The target is a CHCH domain-containing protein from Heterotrichida.

Target sequence: MSWNFFDSWKSKRSSEKPIKCNEKEMADQESKCKKIYSVWQECVDNCGFNDPVCREKHLDKYYKCVTIQNRMKTYLLDQDLHK

Starting nanobody binder, numbered sequentially along the chain: QVQLVESGGGLVQAGGSLRLSCAASGFTDIIIFMAWYRQAPGKEREWVAAIDGIQGRPRYADSVKGRFTISRDNAKNTVYLQMNSLKPEDTAVYYCNVFTFSDSGYRYDYWGQGTQVTVSA

The predicted pose of the binder on its target:
């Protein structure tokens, strides 16, 4: 199994139960996660890379957001397989 | 299985340069960032530089800004630390770090074994 650093940031199939959604809802979730990521980046810029508040408050929100994003991606991928 | 392999350390005179490499394999999680840390004898491990996994934005500790450059080569799954204008206080073991989260929401830190950098006066 090969790893490509560039591909790691894209939405990926999740092993968790899929979340039913349409393509608009998926796009809205991706936009939400990008905004949360930007808030984390701003926190790091102001407070430092290893600041515990940046990690515990903003980075945690980001990965929770991406967990949902990946479950939605799984649903859409499964819908394509049944076409 | 995840592996991180650092290389490029060695002995260099002050003012010299070294290029550290961190070759990564086996990752399937989302990579949030890749970073370099260092630890000098008797000191706590300190952050040196990071490159985020999403936008590729580099960041540096104040002590290395303008002298060190972090970069990545996605074709080789490798992150680099170019170290210029080295000073004796840069002497340390340098560690590659990858921070990920799983699709189940768990966070993971992965560390290499470290590579020694020694800067003589």
């Amino acid at each position: 199994m090969s790893w490509n650093f560039f591909d790691s940031w894209k939405s990926k199939r999740s092993s968790e139960k899929p979340i039913k959604c349409n393509e608009k809802e998926m796009a809205d979730q991706e936009s939400k996660c990008k905004k949360i990521y930007s808030v984390w980046q701003e926190c790091v810029d102001n407070c430092g890379f290893n600041d515990p508040v940046c990690r515990e408050k903003h980075l945690d929100k980001y990965y929770k957001c991406v967990t949902i994003q990946n479950r939605m991606k799984t649903y859409l991928l499964d819908q394509d397989l049944h076409k | 299985q995840v592996q991180l392999v650092e290389s490029g350390g060695g002995l260099v005179q002050a003012g010299g340069s070294l290029r550290l490499s961190c070759a990564a394999s086996g990752f399937t999680d989302i990579i949030i960032f890749m970073a370099w840390y260092r630890q000098a004898p008797g000191k706590e491990r300190e952050w040196v530089a990071a490159i985020d996994g999403i936008q590729g934005r580099p960041r540096y500790a104040d002590s290395v800004k303008g002298r060190f450059t972090i970069s990545r080569d996605n074709a080789k799954n490798t992150v680099y630390l170019q170290m210029n204008s080295l000073k004796p206080e840069d002497t340390a073991v340098y560690y590659c770090n990858v921070f990920t989260f799983s699709d189940s929401g768990y966070r993971y830190d992965y560390w290499g074994q470290g590579t020694q950098v020694t800067v003589s006066a």

All structures and binding outcomes here are in silico predictions, not measurements.

Following p.Gly53Ser and p.Phe101Tyr, the target is predicted to be bound better than by the starting template. In CDR3, binder Tyr101 keeps the contact with target Tyr63, adds Leu59 and hydrogen bonds to the side chain and backbone of Asp60. In CDR2, binder Ser53 meets target Phe6 and hydrogen bonds to Trp9, which glycine only grazed. Either new hydroxyl could explain the gain, and both mutations enter the template.

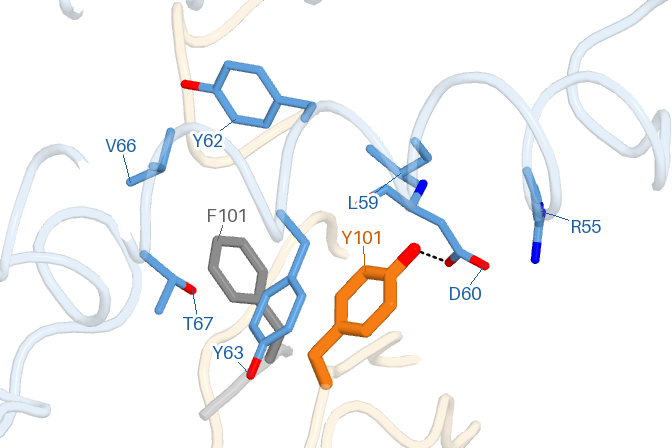
p.Phe101Tyr, old side chain gray and new orange, with target residues including Leu59, Asp60 and Tyr63 in blue. These views use one predicted model apiece and draw its polar contacts as dashes; only those that persist from model to model count as bonds in the text.

Once p.Ile30Pro and p.Ile32Phe are added, binding is expected to increase relative to the template. The pose shifts, and binder Pro30 rests against target Phe5 and Trp9. Binder Phe32 reaches target Phe5, Trp9, Tyr62 and Tyr63, where isoleucine met Trp9 and Leu59. A ring plausibly suits this aromatic cluster, though the two CDR1 mutations cannot be separated. Both are carried forward.

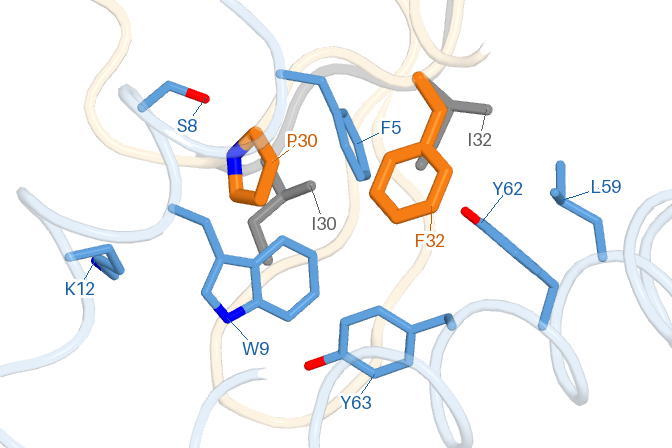
p.Ile30Pro and p.Ile32Phe beside target Phe5, Trp9, Tyr62 and Tyr63.

Looking at p.Arg59Tyr with p.Gly105Glu, the predicted binding verdict is strongly unfavorable. Binder Arg59 hydrogen bonds to target Gln41 and forms a salt bridge with Asp45; tyrosine offers only packing against Val44 and Phe49. Binder Glu105 hardly reaches target Lys64, so it probably compensates little. The template stands.

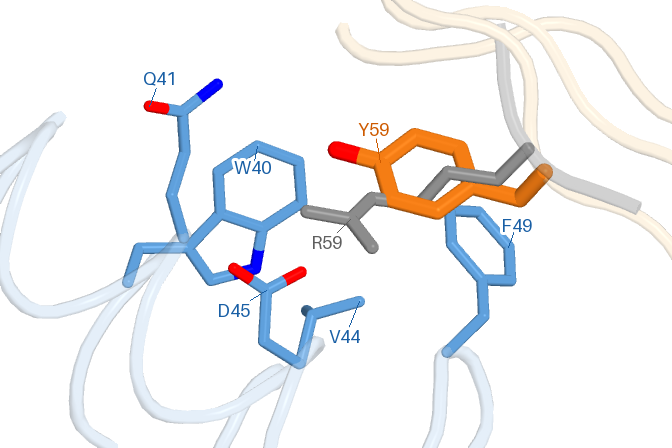
p.Arg59Tyr beside target Gln41, Val44, Asp45 and Phe49.

In our computational screen, p.Phe99Asn with p.Tyr101Leu is predicted to weaken binding greatly. Binder Asn99 trades packing against target Leu59 for a hydrogen bond to Tyr63. Binder Leu101 retains target Tyr63 but loses Leu59 and Asp60, and the pose moves. Removing both rings seems to loosen the hold on this helix, and neither mutation is kept.

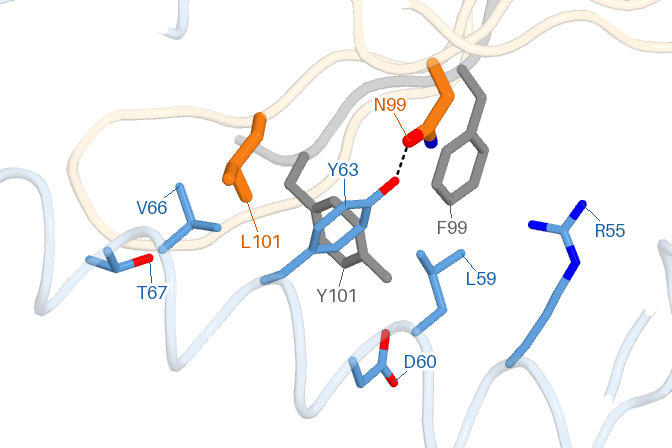
p.Tyr101Leu and p.Phe99Asn near target Leu59, Asp60 and Tyr63.

If I had to sum up the prediction for p.Asp29Ser with p.Ala50Met, it would be far worse. Binder Ser29 loses the salt bridge to target Lys12. Binder Met50 touches target Phe49 just as alanine did, so its bulk finds no new partner, while binder Arg57 loses target Gln41 and Asp45. The lost charge pairs may explain the result. The template is unchanged.

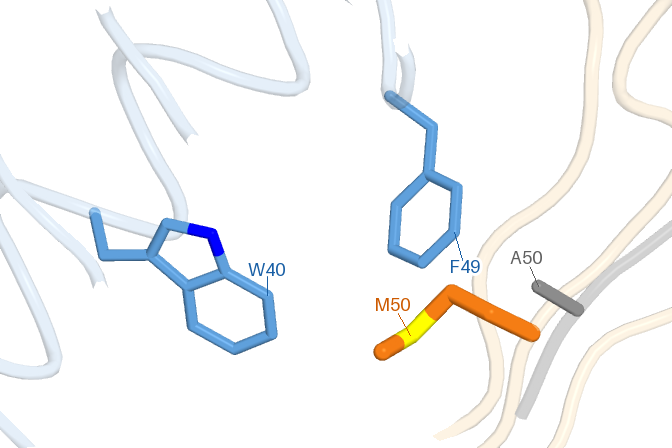
p.Ala50Met beside target Trp40 and Phe49.

Predicted affinity following p.Phe33Tyr and p.Ser102Asp, with the template as reference, increases. Binder Tyr33 preserves packing with target Trp40, Phe49 and Arg55, adding Leu59 and a hydrogen bond to Arg55. Binder Asp102 gives up a backbone hydrogen bond to target Tyr63 and makes only glancing contact. The contacts point toward the tyrosine without isolating it. Both mutations join the template.

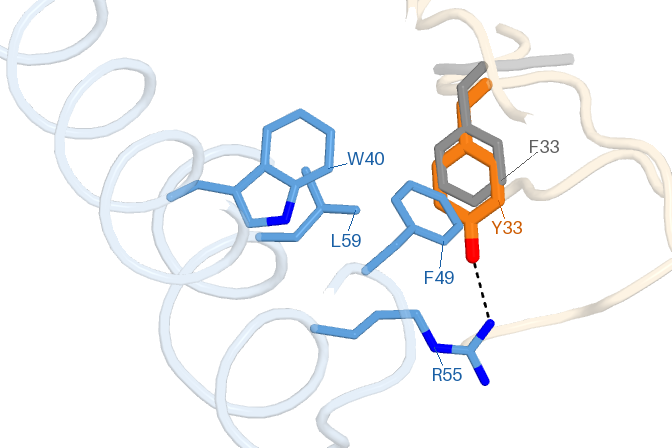
p.Phe33Tyr among target Trp40, Phe49, Arg55 and Leu59.

Following p.Ile54Val and p.Gln55Glu, the target is predicted to be bound far worse than by the template. The shorter binder Val54 keeps target Tyr37 and Tyr62 but loses Phe5, as do binder Phe32 and Ser53. Binder Glu55 lies against target Tyr37 like glutamine, bringing a charge without a salt bridge. Either could be costly, and the candidate is dropped.

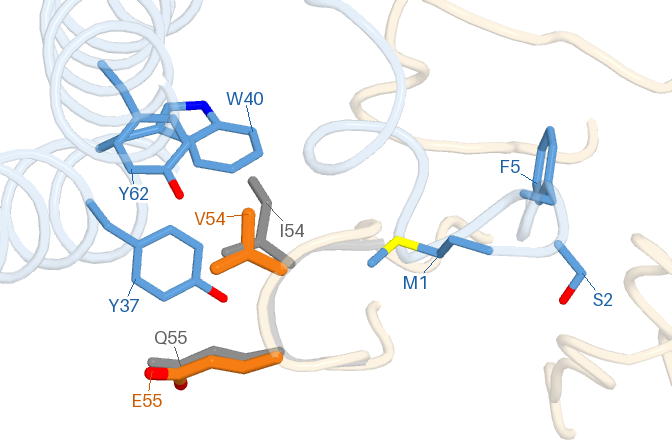
p.Ile54Val and p.Gln55Glu near target Phe5, Tyr37 and Tyr62.

Once the candidate with p.Tyr33Ser and p.Gln55Leu is considered, binding is expected to decrease sharply. Binder Ser33 has no stable contact where tyrosine spanned target Trp40, Phe49, Arg55 and Leu59. The binder adopts a different pose, its Leu55 brushing target Glu56 instead of lying against Tyr37. This suggests that the ring is an anchor. The template stays.

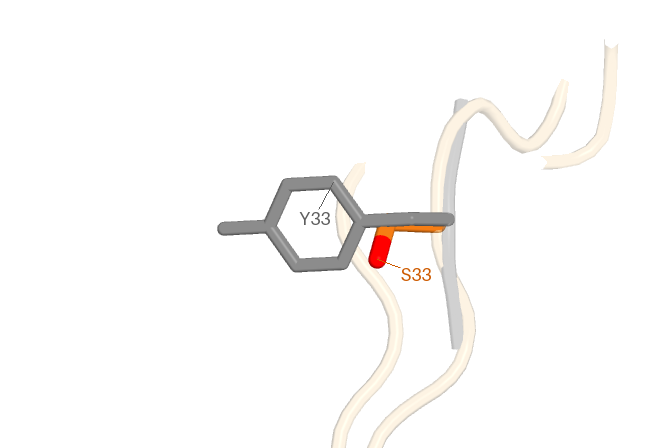
p.Tyr33Ser, with the old binder overlaid on the new pose and no target residue near enough to draw.

Looking at p.Phe32Lys with p.Ser53Met, the computed verdict is strongly unfavorable. The model cannot place this binder reliably, so there are no new contacts to interpret. In the template, which is retained, both positions touch target Phe5, and a charged lysine would plausibly fit poorly among the aromatic rings surrounding binder Phe32.

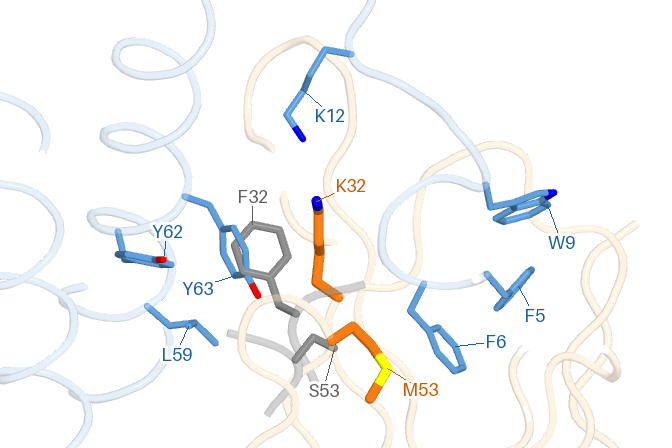
p.Phe32Lys and p.Ser53Met with target Phe5, Trp9, Tyr62 and Tyr63.

In our screen, p.Asp29Gln with p.Asp103Glu is predicted to weaken binding greatly. Both binder aspartates form salt bridges with target Lys12, and neither replacement does. Binder Glu103 keeps the charge yet only skims target Tyr63, suggesting that reach and geometry matter alongside charge. Both aspartates remain in the template.

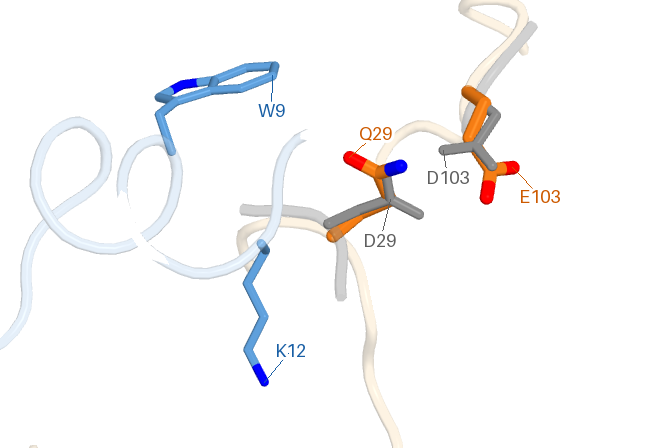
p.Asp29Gln and p.Asp103Glu near target Trp9 and Lys12.

Summed up briefly, the prediction for p.Phe99Leu with p.Tyr101Phe is far worse. Binder Leu99 scarcely reaches target Arg55 and Leu59, which phenylalanine covered. Lacking the hydroxyl, binder Phe101 loses the hydrogen bonds to target Leu59 and Asp60 and keeps only Tyr63 as the pose shifts. Both losses probably contribute, and neither mutation is adopted.

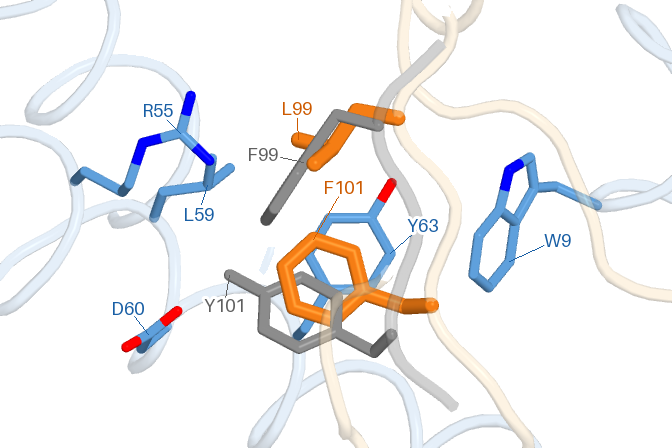
p.Tyr101Phe and p.Phe99Leu beside target Arg55, Leu59, Asp60 and Tyr63.

Modelled affinity following p.Asp52Ile and p.Arg107Ala falls far below that of the template, which is kept. No dependable pose emerges. In the template, binder Asp52 hydrogen bonds to target Tyr37, and binder Arg107 forms a salt bridge with target Asp60. Nonpolar side chains can supply neither interaction, a possible reason for the fall.

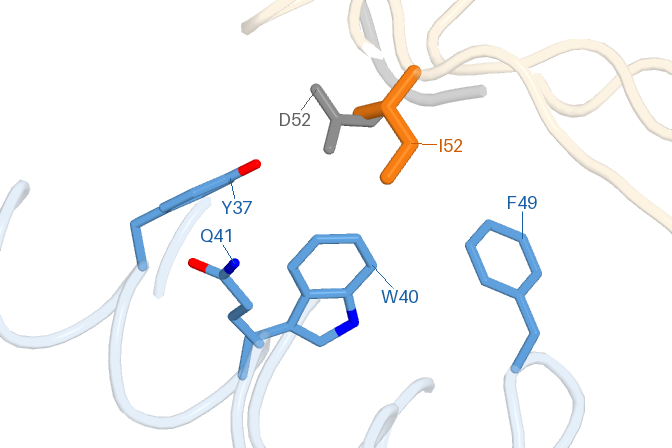
p.Asp52Ile with target Tyr37, Trp40, Gln41 and Phe49.

Following p.Arg59Tyr and p.Phe99Tyr, the target is expected to be bound far worse than by the template. Binder Tyr59 lies against target Trp40, Val44 and Phe49, again forfeiting Gln41 and Asp45. Binder Tyr99 keeps target Arg55 and Leu59, with no hydrogen bond to the target from its hydroxyl. Extra packing apparently cannot replace arginine's polar contacts, and the candidate is set aside.

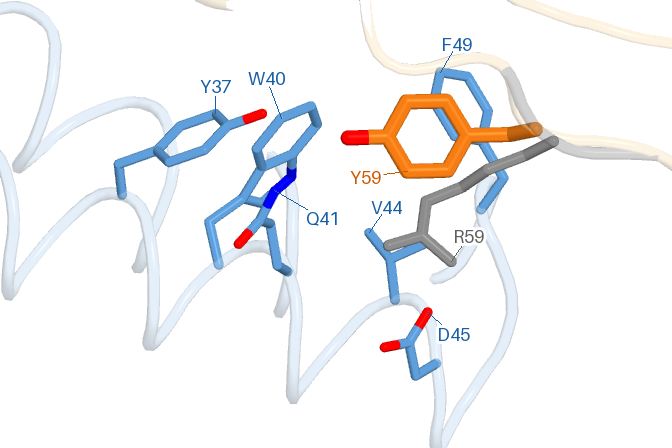
p.Arg59Tyr near target Trp40, Gln41, Val44, Asp45 and Phe49.

Once p.Arg59Tyr is paired with p.Tyr101Phe, binding is expected to decrease, so the template holds. Binder Tyr59 loses the same polar contacts, while binder Phe101 stays against target Leu59, Asp60 and Tyr63 without hydrogen bonding. The decline is milder than in earlier candidates carrying either mutation, hinting that their partners there had costs of their own.

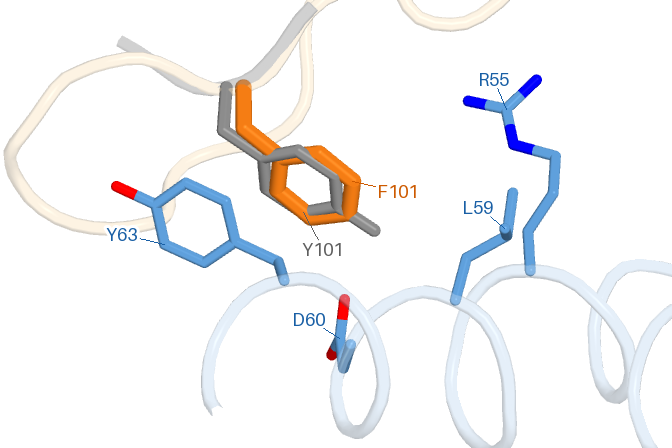
p.Tyr101Phe beside target Arg55, Leu59, Asp60 and Tyr63.

Looking at p.Arg57Asn with p.Tyr101Asp, the predicted verdict is strongly unfavorable. Binder Asn57 hydrogen bonds to target Tyr37 instead of Gln41. Binder Asp101 loses the tyrosine's packing and hydrogen bonds, and its charge may be repelled by target Asp60. The pose shifts, with binder Phe32 leaving target Phe5 and Trp9. Neither mutation is kept.

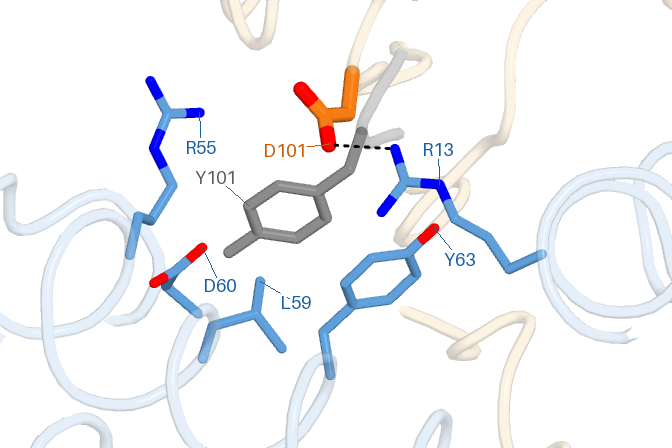
p.Tyr101Asp with target Arg13, Leu59, Asp60 and Tyr63.

In our computational screen, p.Asp52Leu with p.Arg57Ile is predicted to weaken binding severely. Binder Leu52 touches target Tyr37, Trp40 and Tyr62 but loses the hydrogen bond to Tyr37, and binder Ile57 loses the one to target Gln41. The pose moves, suggesting that this patch needs polar partners despite its aromatic rings. The template stands.

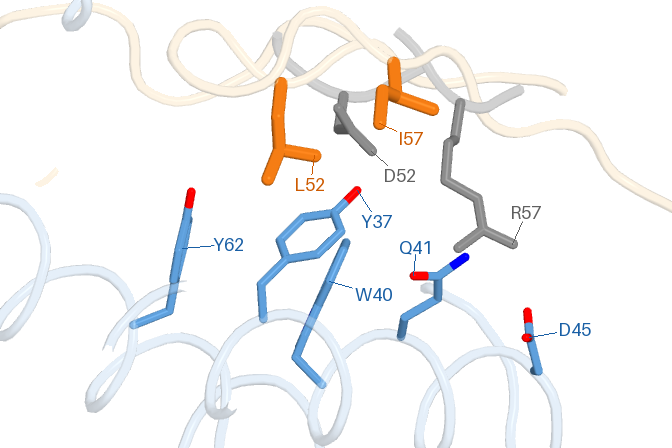
p.Asp52Leu and p.Arg57Ile near target Tyr37, Trp40, Gln41 and Tyr62.

If I had to sum up p.Arg57Tyr with p.Asp103Glu, the prediction would be far worse. The placement is too uncertain for contacts to explain the result. The mutations put at risk binder Arg57's hydrogen bond to target Gln41 and binder Asp103's salt bridge to target Lys12. The candidate is dropped.

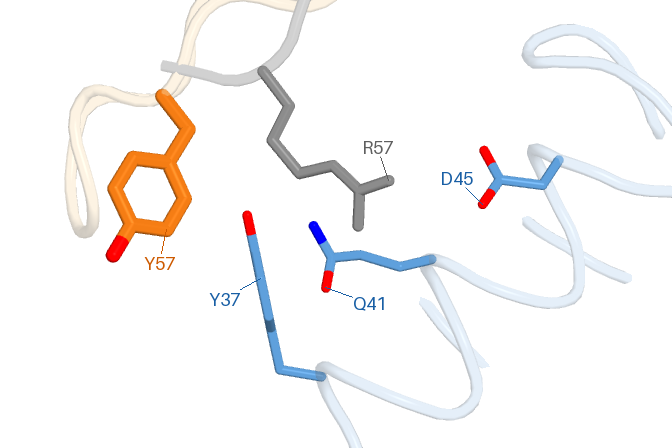
p.Arg57Tyr with target Tyr37, Gln41 and Asp45.

Computed affinity following p.Arg59Tyr and p.Gly105Arg, with the template as reference, decreases steeply. Binder Tyr59 again lacks the bonds to target Gln41 and Asp45. Where glycine only grazed target Tyr63, binder Arg105 presses a positive charge against target Lys64, and repulsion may contribute to the shifted pose. The template is unchanged.

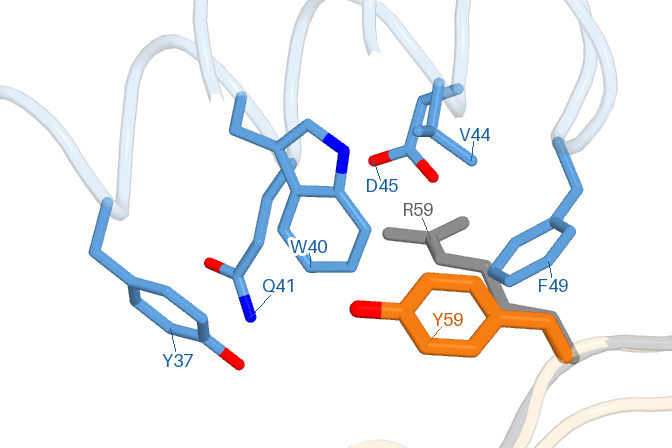
p.Arg59Tyr among target Trp40, Gln41, Val44, Asp45 and Phe49.

Following p.Arg57Met and p.Gly105Leu, the target is predicted to be bound far worse than by the template. Binder Met57 loses the hydrogen bond to target Gln41. Binder Leu105 gains packing with target Tyr63 and Lys64, but the pose shifts and binder Phe32 parts from target Trp9. The added bulk may disturb more than it supplies. Neither mutation is carried forward.

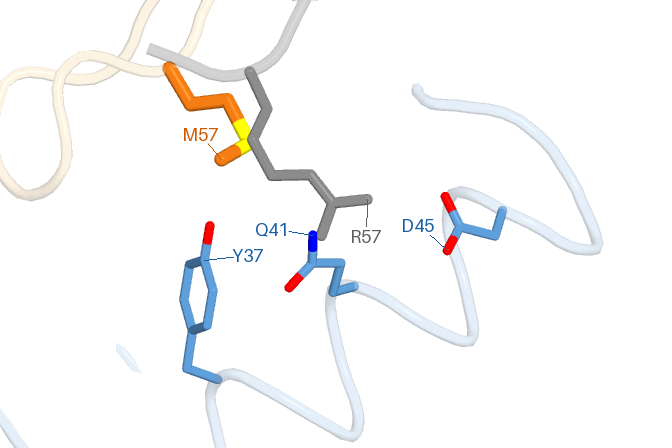
p.Arg57Met beside target Tyr37, Gln41 and Asp45.

The best design overall carries p.Ile30Pro, p.Ile32Phe, p.Phe33Tyr, p.Gly53Ser, p.Phe101Tyr and p.Ser102Asp. It is predicted to bind far better than the start, and its interface is modelled with confidence.

Final sequence: QVQLVESGGGLVQAGGSLRLSCAASGFTDPIFYMAWYRQAPGKEREWVAAIDSIQGRPRYADSVKGRFTISRDNAKNTVYLQMNSLKPEDTAVYYCNVFTYDDSGYRYDYWGQGTQVTVSA

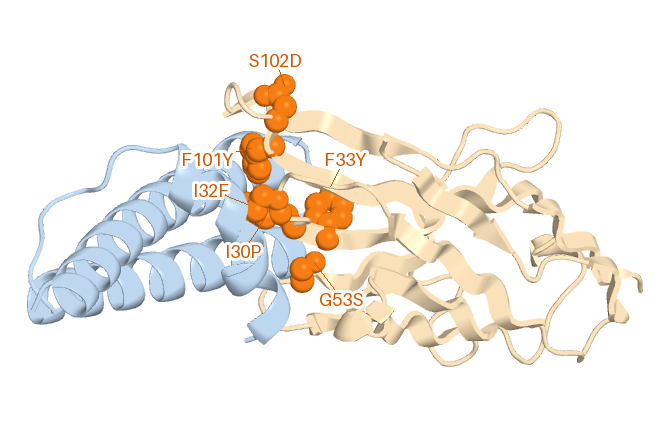
The final complex, target pale blue and binder pale orange, with side chains that differ from the start as orange spheres.

The predictions favor a binder that covers this target's aromatic patches while pairing with the polar groups around them, although every candidate changes two positions, so individual roles are inferred. Binder Pro30, Phe32 and Ile54 supply nonpolar surface, joined by the small Ser53, around the cluster of target Phe5, Trp9, Tyr62 and Tyr63. Tyrosine is favored at binder positions 33 and 101, where it both packs and hydrogen bonds, to target Arg55 and Asp60 respectively. Binder Phe99 adds a ring over target Leu59.

Among the polar contacts, the predictions favor aspartates at binder positions 29 and 103 for target Lys12, and binder Asp52 for target Tyr37. They also favor arginines at binder positions 57 and 59 for target Gln41 and Asp45, and binder Arg107 for target Asp60. They disfavor trading these partners for hydrophobic bulk, shrinking the aromatic anchors or replacing them with charges, and putting a large side chain in place of binder Gly105.